Substitutions in an antibody Fv against a Rhodococcus STAS domain

Target, a STAS domain-containing protein from Rhodococcus: MESYTPSYAVLRLAGELDMGQRVELVHALDRLLLVGTDIHVDLSGVTFMSSGVANAVVDAAGRGNNRIRLFAPTRAVSMIFQALGASELIAGDATSTADALGA

Starting antibody Fv: VH: QVQLKQSGPGLVQPSQSLSITCTVSGFSLTEYFVHWVRQSPGKGLEWLGVILINGNTLYNTPFTSRLSINKDNSKSQVFFKMNSLQSNDTAIYYCARSNVFKKDAEDYWGQGTLVTVSA VL: DILLTQSPVILSVSPGERVSFSCRASQSVSNMLHWYQQRTNGSPRLLIKYASTLMDGIPSRFSGSGSGTDFTLSINSVESEDIADYYCQQDYQVDATFGAGTKLELK

The site combines helical target residues (Ser51, Arg75, Ala76, Ser78, Met79, Ile80, Gln82, Ala83 and Leu84) with loop residues (Glu16, Ser44, Gly45, Thr47, Phe48, Thr74 and Gly85). Binder residues are marked HC or LC for the heavy or light chain, and all unmarked residues belong to the target. Numbering runs sequentially along each chain.

Every structure and outcome here comes from computation, and none is measured in an assay. Each step makes one substitution in the incumbent, the best design so far, and compares the two.

Step 1. Problem: LC Val94, in CDR-L3, rests against target Arg75 and hydrogen-bonds to it through its backbone. State how LC V94H alters the interaction. Solution: The predicted interaction is essentially unaltered, so the incumbent stays. Histidine keeps the backbone bond but gives up the packing. Elsewhere, LC Met32 reaches Thr74, and HC Glu106 loses its salt bridge to Arg75. The valine side chain appears to contribute little, although these shifts may also offset each other.

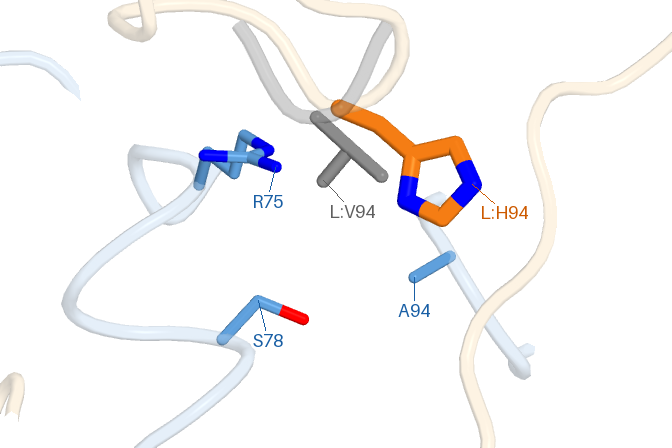
LC V94H near target Arg75 and Ser78, with the old side chain in gray, the new one in orange and the target's residues in blue. Here and below, any dashes link polar atoms that lie close in one sampled model; a bond that most other predictions lack is treated as absent in the text.

Step 2. Problem: LC Tyr92, in CDR-L3, hydrogen-bonds to the backbone of Ser44, lies against Thr74 and shares a main-chain hydrogen bond with Arg75. Does LC Y92D retain less affinity than the incumbent? Solution: Yes, it is predicted to retain far less, and it is dropped. The variant cannot be placed reliably on the target. Aspartate is probably too short to span these loop residues, and it puts a charge where a broad aromatic face used to be.

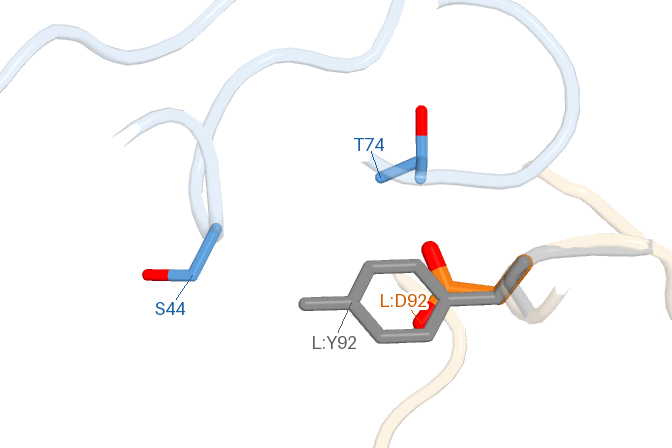
LC Y92D beside target Ser44 and Thr74.

Step 3. Problem: HC Leu52, in CDR-H2, sits against the helical patch of Met79, Gln82 and Ala83. Would ordering HC L52Q give a better binder? Solution: No, the prediction is a worse binder, so leucine stays. Glutamine hydrogen-bonds to Gln82 but abandons the packing. HC Leu58 also comes away from Met79, while LC Met32 meets Thr74. A polar bond at an exposed glutamine seems a poor exchange for covering a largely hydrophobic patch.

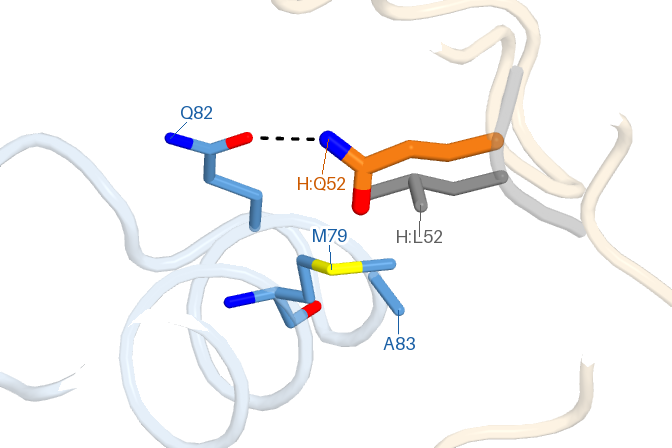
HC L52Q with target Met79, Gln82 and Ala83.

Step 4. Problem: The incumbent still has HC Leu52 against Met79, Gln82 and Ala83. State how HC L52I alters the interaction. Solution: The modelled interaction is about the same, and the substitution is not kept. Isoleucine touches the same residues, and HC Asn56 adds a hydrogen bond to Gln82. An aliphatic side chain of equal volume apparently does the same job.

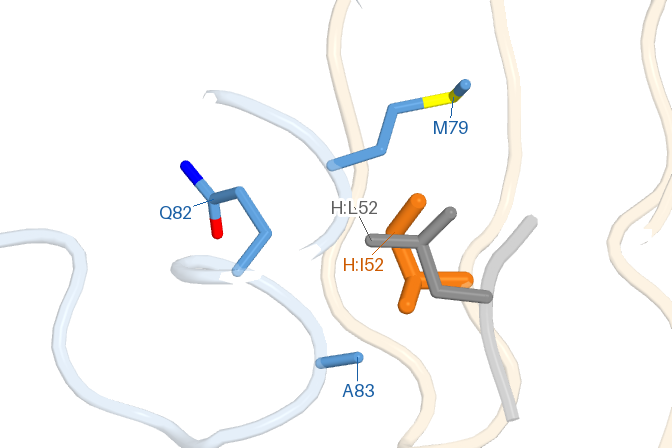
HC L52I with target Met79, Gln82 and Ala83.

Step 5. Problem: HC Glu106, in CDR-H3, forms a salt bridge with Arg75. Does HC E106D retain less affinity than the incumbent? Solution: Yes, its predicted affinity is lower, and glutamate stays. Aspartate makes no lasting contact with the target. The salt bridge from LC Asp91 to Arg75 disappears too, as does the packing of LC Val94. The charge is preserved, but a side chain one methylene shorter probably cannot reach. Step 1 loses the HC Glu106 bridge without a penalty, so the wider loosening around Arg75 may be what matters.

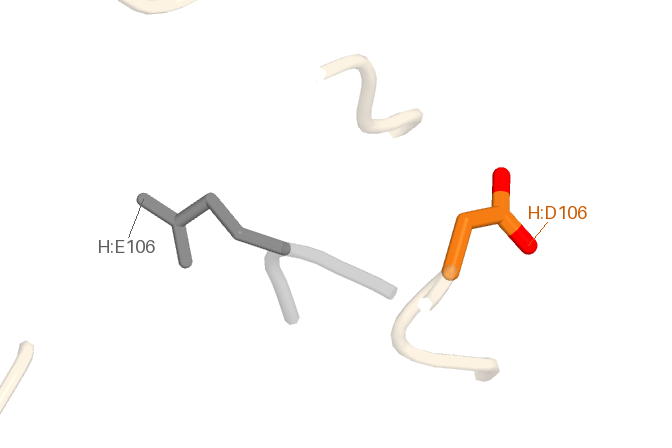
HC E106D, with the old binder laid onto the new pose and no target residue close enough to be drawn.

Step 6. Problem: Consider HC Leu52 again, in contact with Met79, Gln82 and Ala83. Would ordering HC L52F give a better binder? Solution: No, it is expected to give a far worse one, and it is set aside. No dependable arrangement of the complex emerges. Phenylalanine is hydrophobic like leucine, so the likely trouble is a large, rigid ring in a tight space against the helix.

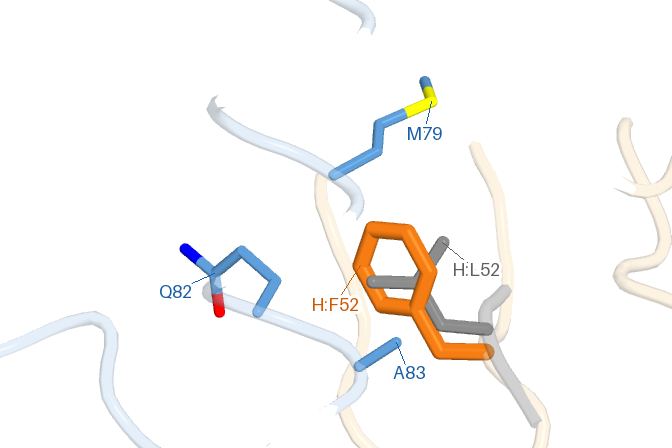
HC L52F near target Met79, Gln82 and Ala83.

Step 7. Problem: HC Phe33, in CDR-H1, leans on Met79 and Ala83. State how HC F33V alters the interaction. Solution: The computed interaction is little changed, and the incumbent stands. Valine has no consistent target contact. HC His35 and LC Val94 lose their hydrogen bonds to Arg75, and HC Phe101 leaves Ala83. Meanwhile, HC Val50 moves against Met79 and LC Met32 against Thr74. Neighbors may compensate for the missing ring, though the contacts do not fully explain why these losses cost so little.

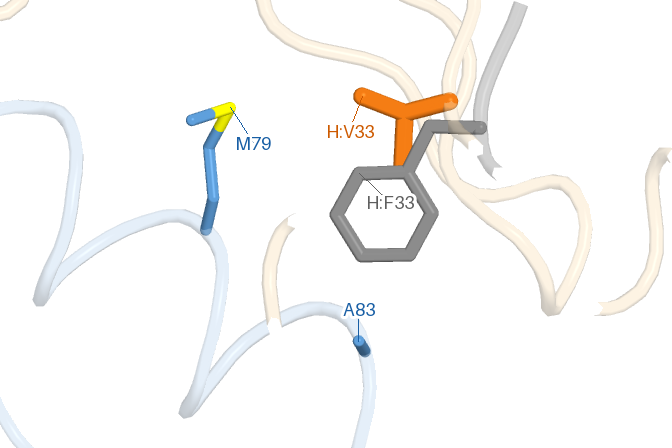
HC F33V with target Met79 and Ala83.

Step 8. Problem: LC Ser30, in CDR-L1, only grazes Thr47. Does LC S30L retain less affinity than the incumbent? Solution: No, it is predicted to hold more, and it becomes the incumbent. Leucine settles against Gly45 and Thr47, and LC Met32 picks up Thr74. The longer nonpolar side chain probably covers loop surface that serine leaves open, helped by glycine's lack of a side chain. The LC Met32 contact also appears in steps 1, 3 and 7 without a gain, which points to the leucine's own packing.

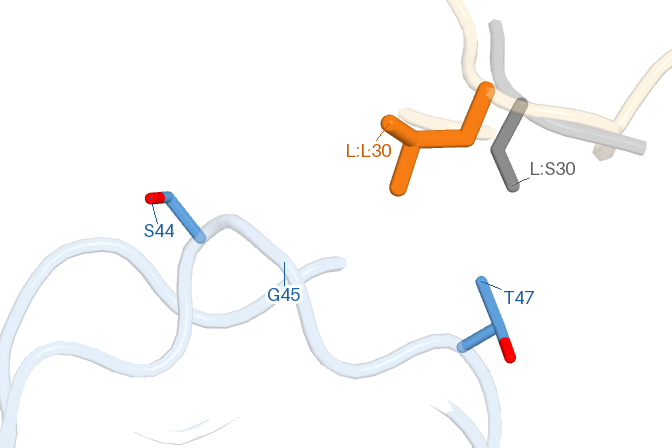
LC S30L beside target Ser44, Gly45 and Thr47.

Step 9. Problem: In the incumbent, now carrying LC S30L, HC Leu58 of CDR-H2 contacts Met79 and Gln82. Would ordering HC L58V give a better binder? Solution: No, the prediction is an equivalent binder, so leucine stays. Valine just brushes Gln82, while HC Trp47 and HC Val50 close in on Met79. These neighbors may make up for the shorter side chain, or its contact may simply be dispensable.

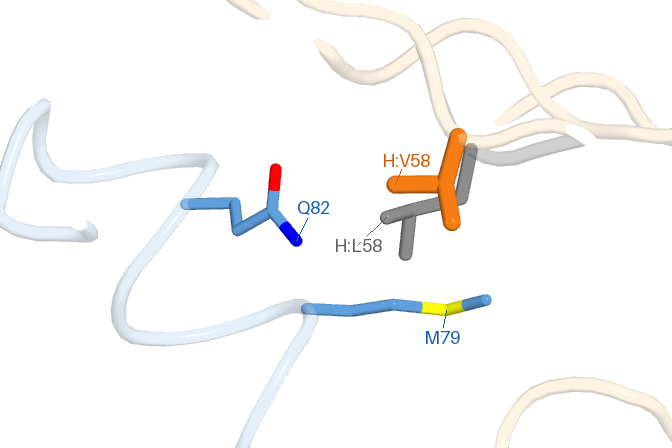
HC L58V with target Met79 and Gln82.

Step 10. Problem: LC Ala96, in CDR-L3, lies against Arg75. State how LC A96R alters the interaction. Solution: The predicted interaction is greatly diminished, and alanine stays. The variant finds no trustworthy position on the target. A long, positive side chain here would be expected to crowd and repel Arg75, and it might compete for the binder's nearby acidic groups.

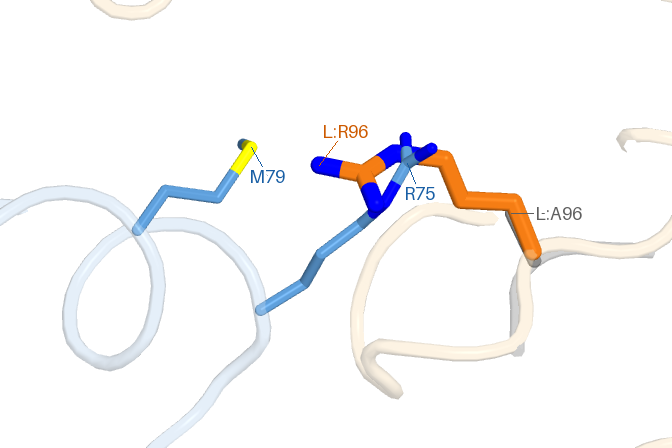
LC A96R laid onto the earlier design's pose, near target Arg75 and Met79.

Step 11. Problem: HC His35, in CDR-H1, hydrogen-bonds to Arg75. Does HC H35Y retain less affinity than the incumbent? Solution: Yes, much less is predicted, and the variant is dropped. Tyrosine holds no stable contact with the target, and both HC Glu106 and LC Asp91 lose their salt bridges to Arg75, although HC Val50 gains Met79. The histidine's bond vanishes harmlessly in step 7, so the likelier cause is that the larger ring displaces Arg75 from its acidic partners.

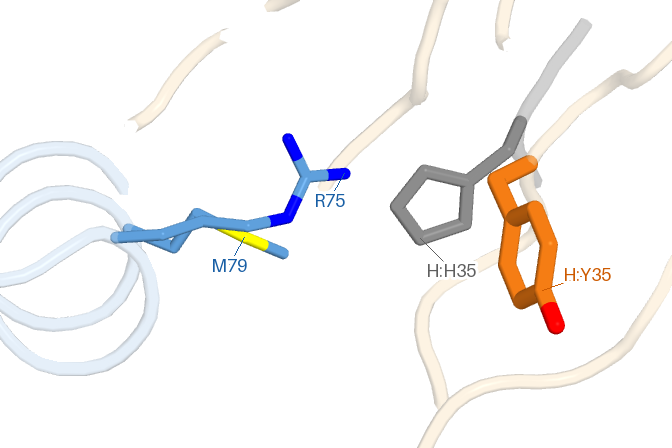
HC H35Y with target Arg75 and Met79.

Step 12. Problem: LC Asp91, in CDR-L3, both packs against Arg75 and forms a salt bridge with it. Would ordering LC D91N give a better binder? Solution: No, a far worse binder is predicted, so aspartate stays. The way this variant meets the target is left uncertain. Asparagine has nearly the same size and shape but is neutral, which suggests that the negative charge itself is needed beside the enclosed arginine.

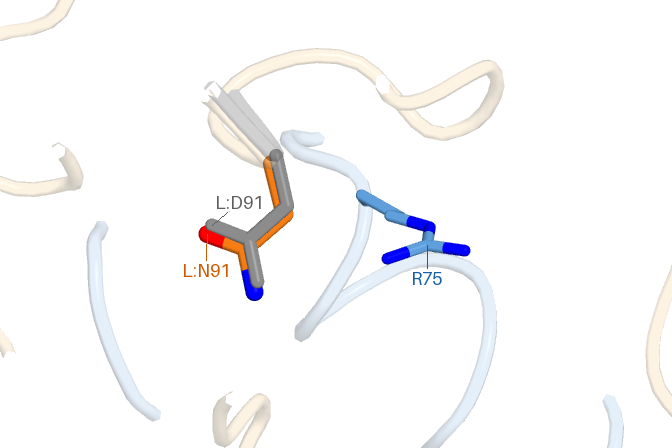
LC D91N laid onto the earlier design's pose, beside target Arg75.

Step 13. Problem: HC Leu58 still touches Met79 and Gln82. State how HC L58P alters the interaction. Solution: The modelled interaction stays about level, and the incumbent is unchanged. Proline keeps the contact with Gln82 and loses Met79. Since valine and proline are both tolerated, direct packing on Met79 from this position seems to matter little.

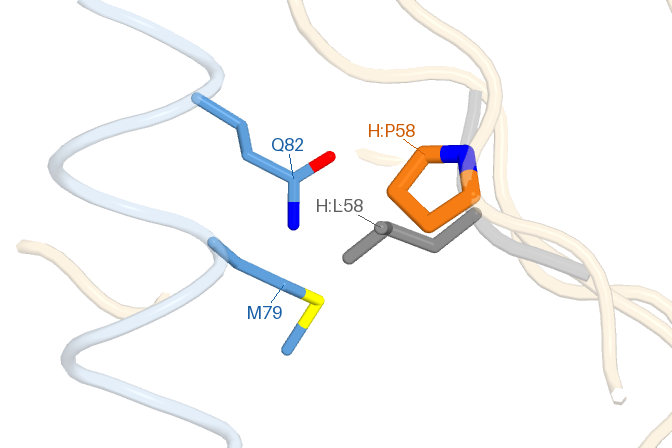
HC L58P with target Met79 and Gln82.

Step 14. Problem: HC Lys103, in CDR-H3, lies along Glu16 and Phe48 and forms a salt bridge with Glu16. Does HC K103V retain less affinity than the incumbent? Solution: Yes, the computed affinity falls, and lysine stays. Valine contacts Ala76 and Ile80 instead. HC Val100 loses Met79 and Ile80, and HC His35 loses its bond to Arg75. New contacts from HC Val50 to Met79, and from HC Asn56 and the HC Thr57 backbone to Gln82, do not make up the difference. Lysine's reach and charge probably tie CDR-H3 to Glu16 and help position the rest of the loop.

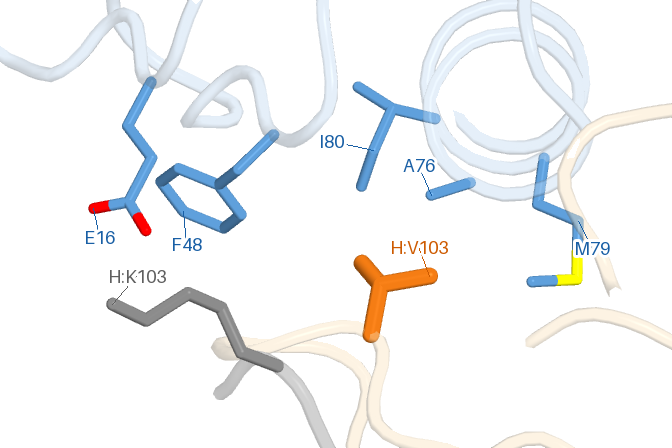
HC K103V with target Glu16, Phe48, Ala76, Met79 and Ile80.

Step 15. Problem: HC Leu52 remains against Met79, Gln82 and Ala83. Would ordering HC L52V give a better binder? Solution: Yes, a better binder is predicted, and the new incumbent carries LC S30L + HC L52V. Valine keeps the same partners. Around it, HC Val50 gains packing on Met79, HC Asn56 on Gln82 and HC Leu58 on Ser78, while HC His35 and LC Val94 give up their hydrogen bonds to Arg75. A smaller nonpolar side chain may let CDR-H2 sit closer to the helix. That reading fits the neutral result for isoleucine and the losses for polar glutamine and bulky phenylalanine, though those were tried without LC S30L.

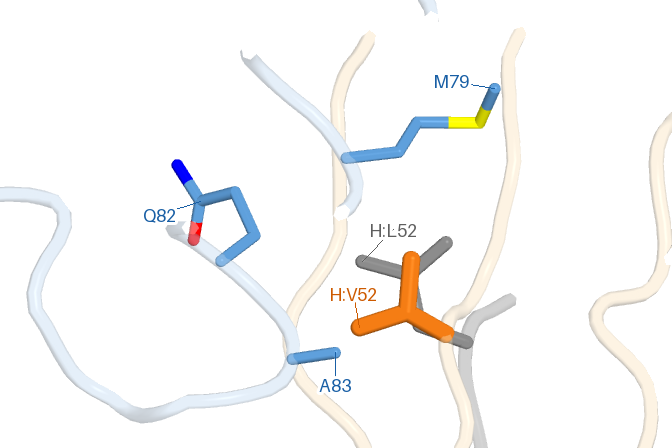
HC L52V with target Met79, Gln82 and Ala83.

Step 16. Problem: LC Tyr50, in CDR-L2, makes only glancing contact with Thr47. State how LC Y50D alters the interaction. Solution: The predicted interaction is much as before, and the substitution is not adopted. Aspartate does not engage the target, and HC Phe33 and HC Phe101 slip off Ala83. The position is probably too peripheral for even this large chemical change to count.

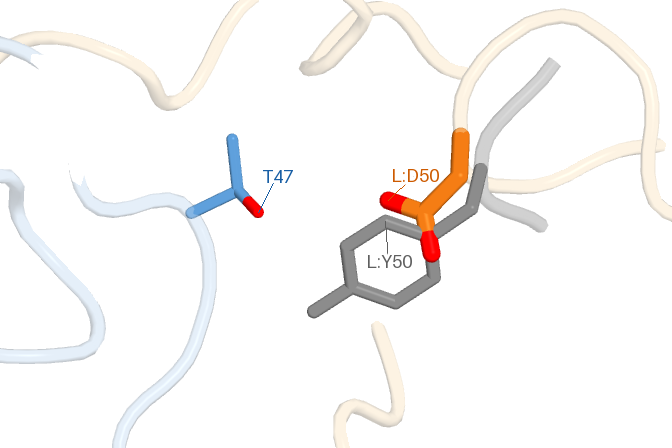
LC Y50D near target Thr47.

Step 17. Problem: HC Glu106 still forms its salt bridge with Arg75. Does HC E106Y retain less affinity than the incumbent? Solution: Yes, it is expected to retain far less, and glutamate stays. No reliable complex is predicted. Tyrosine removes the charge and adds bulk beside the arginine. Taken with the loss for aspartate, this suggests that the position needs both a negative charge and glutamate's length.

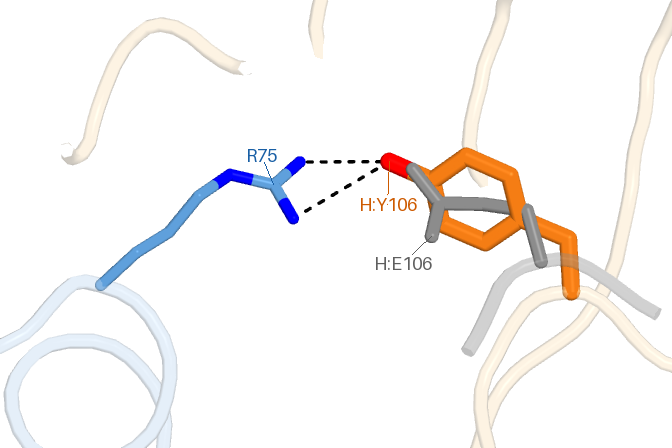
HC E106Y near target Arg75.

The best design overall carries LC S30L + HC L52V. It is predicted to bind far better than the starting design, and its interface is modelled with confidence.

Final sequence: VH: QVQLKQSGPGLVQPSQSLSITCTVSGFSLTEYFVHWVRQSPGKGLEWLGVIVINGNTLYNTPFTSRLSINKDNSKSQVFFKMNSLQSNDTAIYYCARSNVFKKDAEDYWGQGTLVTVSA VL: DILLTQSPVILSVSPGERVSFSCRASQSVLNMLHWYQQRTNGSPRLLIKYASTLMDGIPSRFSGSGSGTDFTLSINSVESEDIADYYCQQDYQVDATFGAGTKLELK

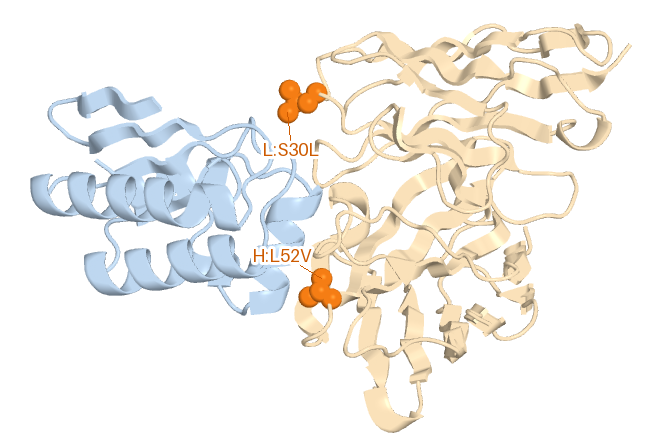
The whole final complex, with the target in pale blue, the binder in pale orange and the side chains that differ from the start as orange spheres.

For this target, the predictions favor an acidic, uncrowded pocket around Arg75. That means aspartate at LC position 91, glutamate at HC position 106, a small residue such as alanine at LC position 96, and histidine over tyrosine at HC position 35. They disfavor neutralizing either acid, shortening the glutamate, or bringing bulk or positive charge into the pocket.

On the helix bearing Met79, Gln82 and Ala83, the predictions favor a compact aliphatic residue at HC position 52, with valine the best of those tried. HC Val100 and HC Phe101 also cover this helix, and HC Asn54 and HC Asn56 bond to its backbone, but none of them is varied here. On the target's loops, the favored residues are leucine at LC position 30 for Gly45 and Thr47, tyrosine at LC position 92 for Ser44 and Thr74, and lysine at HC position 103 for Glu16 and Phe48. HC positions 33 and 58 and LC positions 50 and 94 tolerate the substitutions tried, with no predicted gain. Avoid glutamine or an aromatic ring at HC position 52, and avoid shortening the side chains that reach the loops.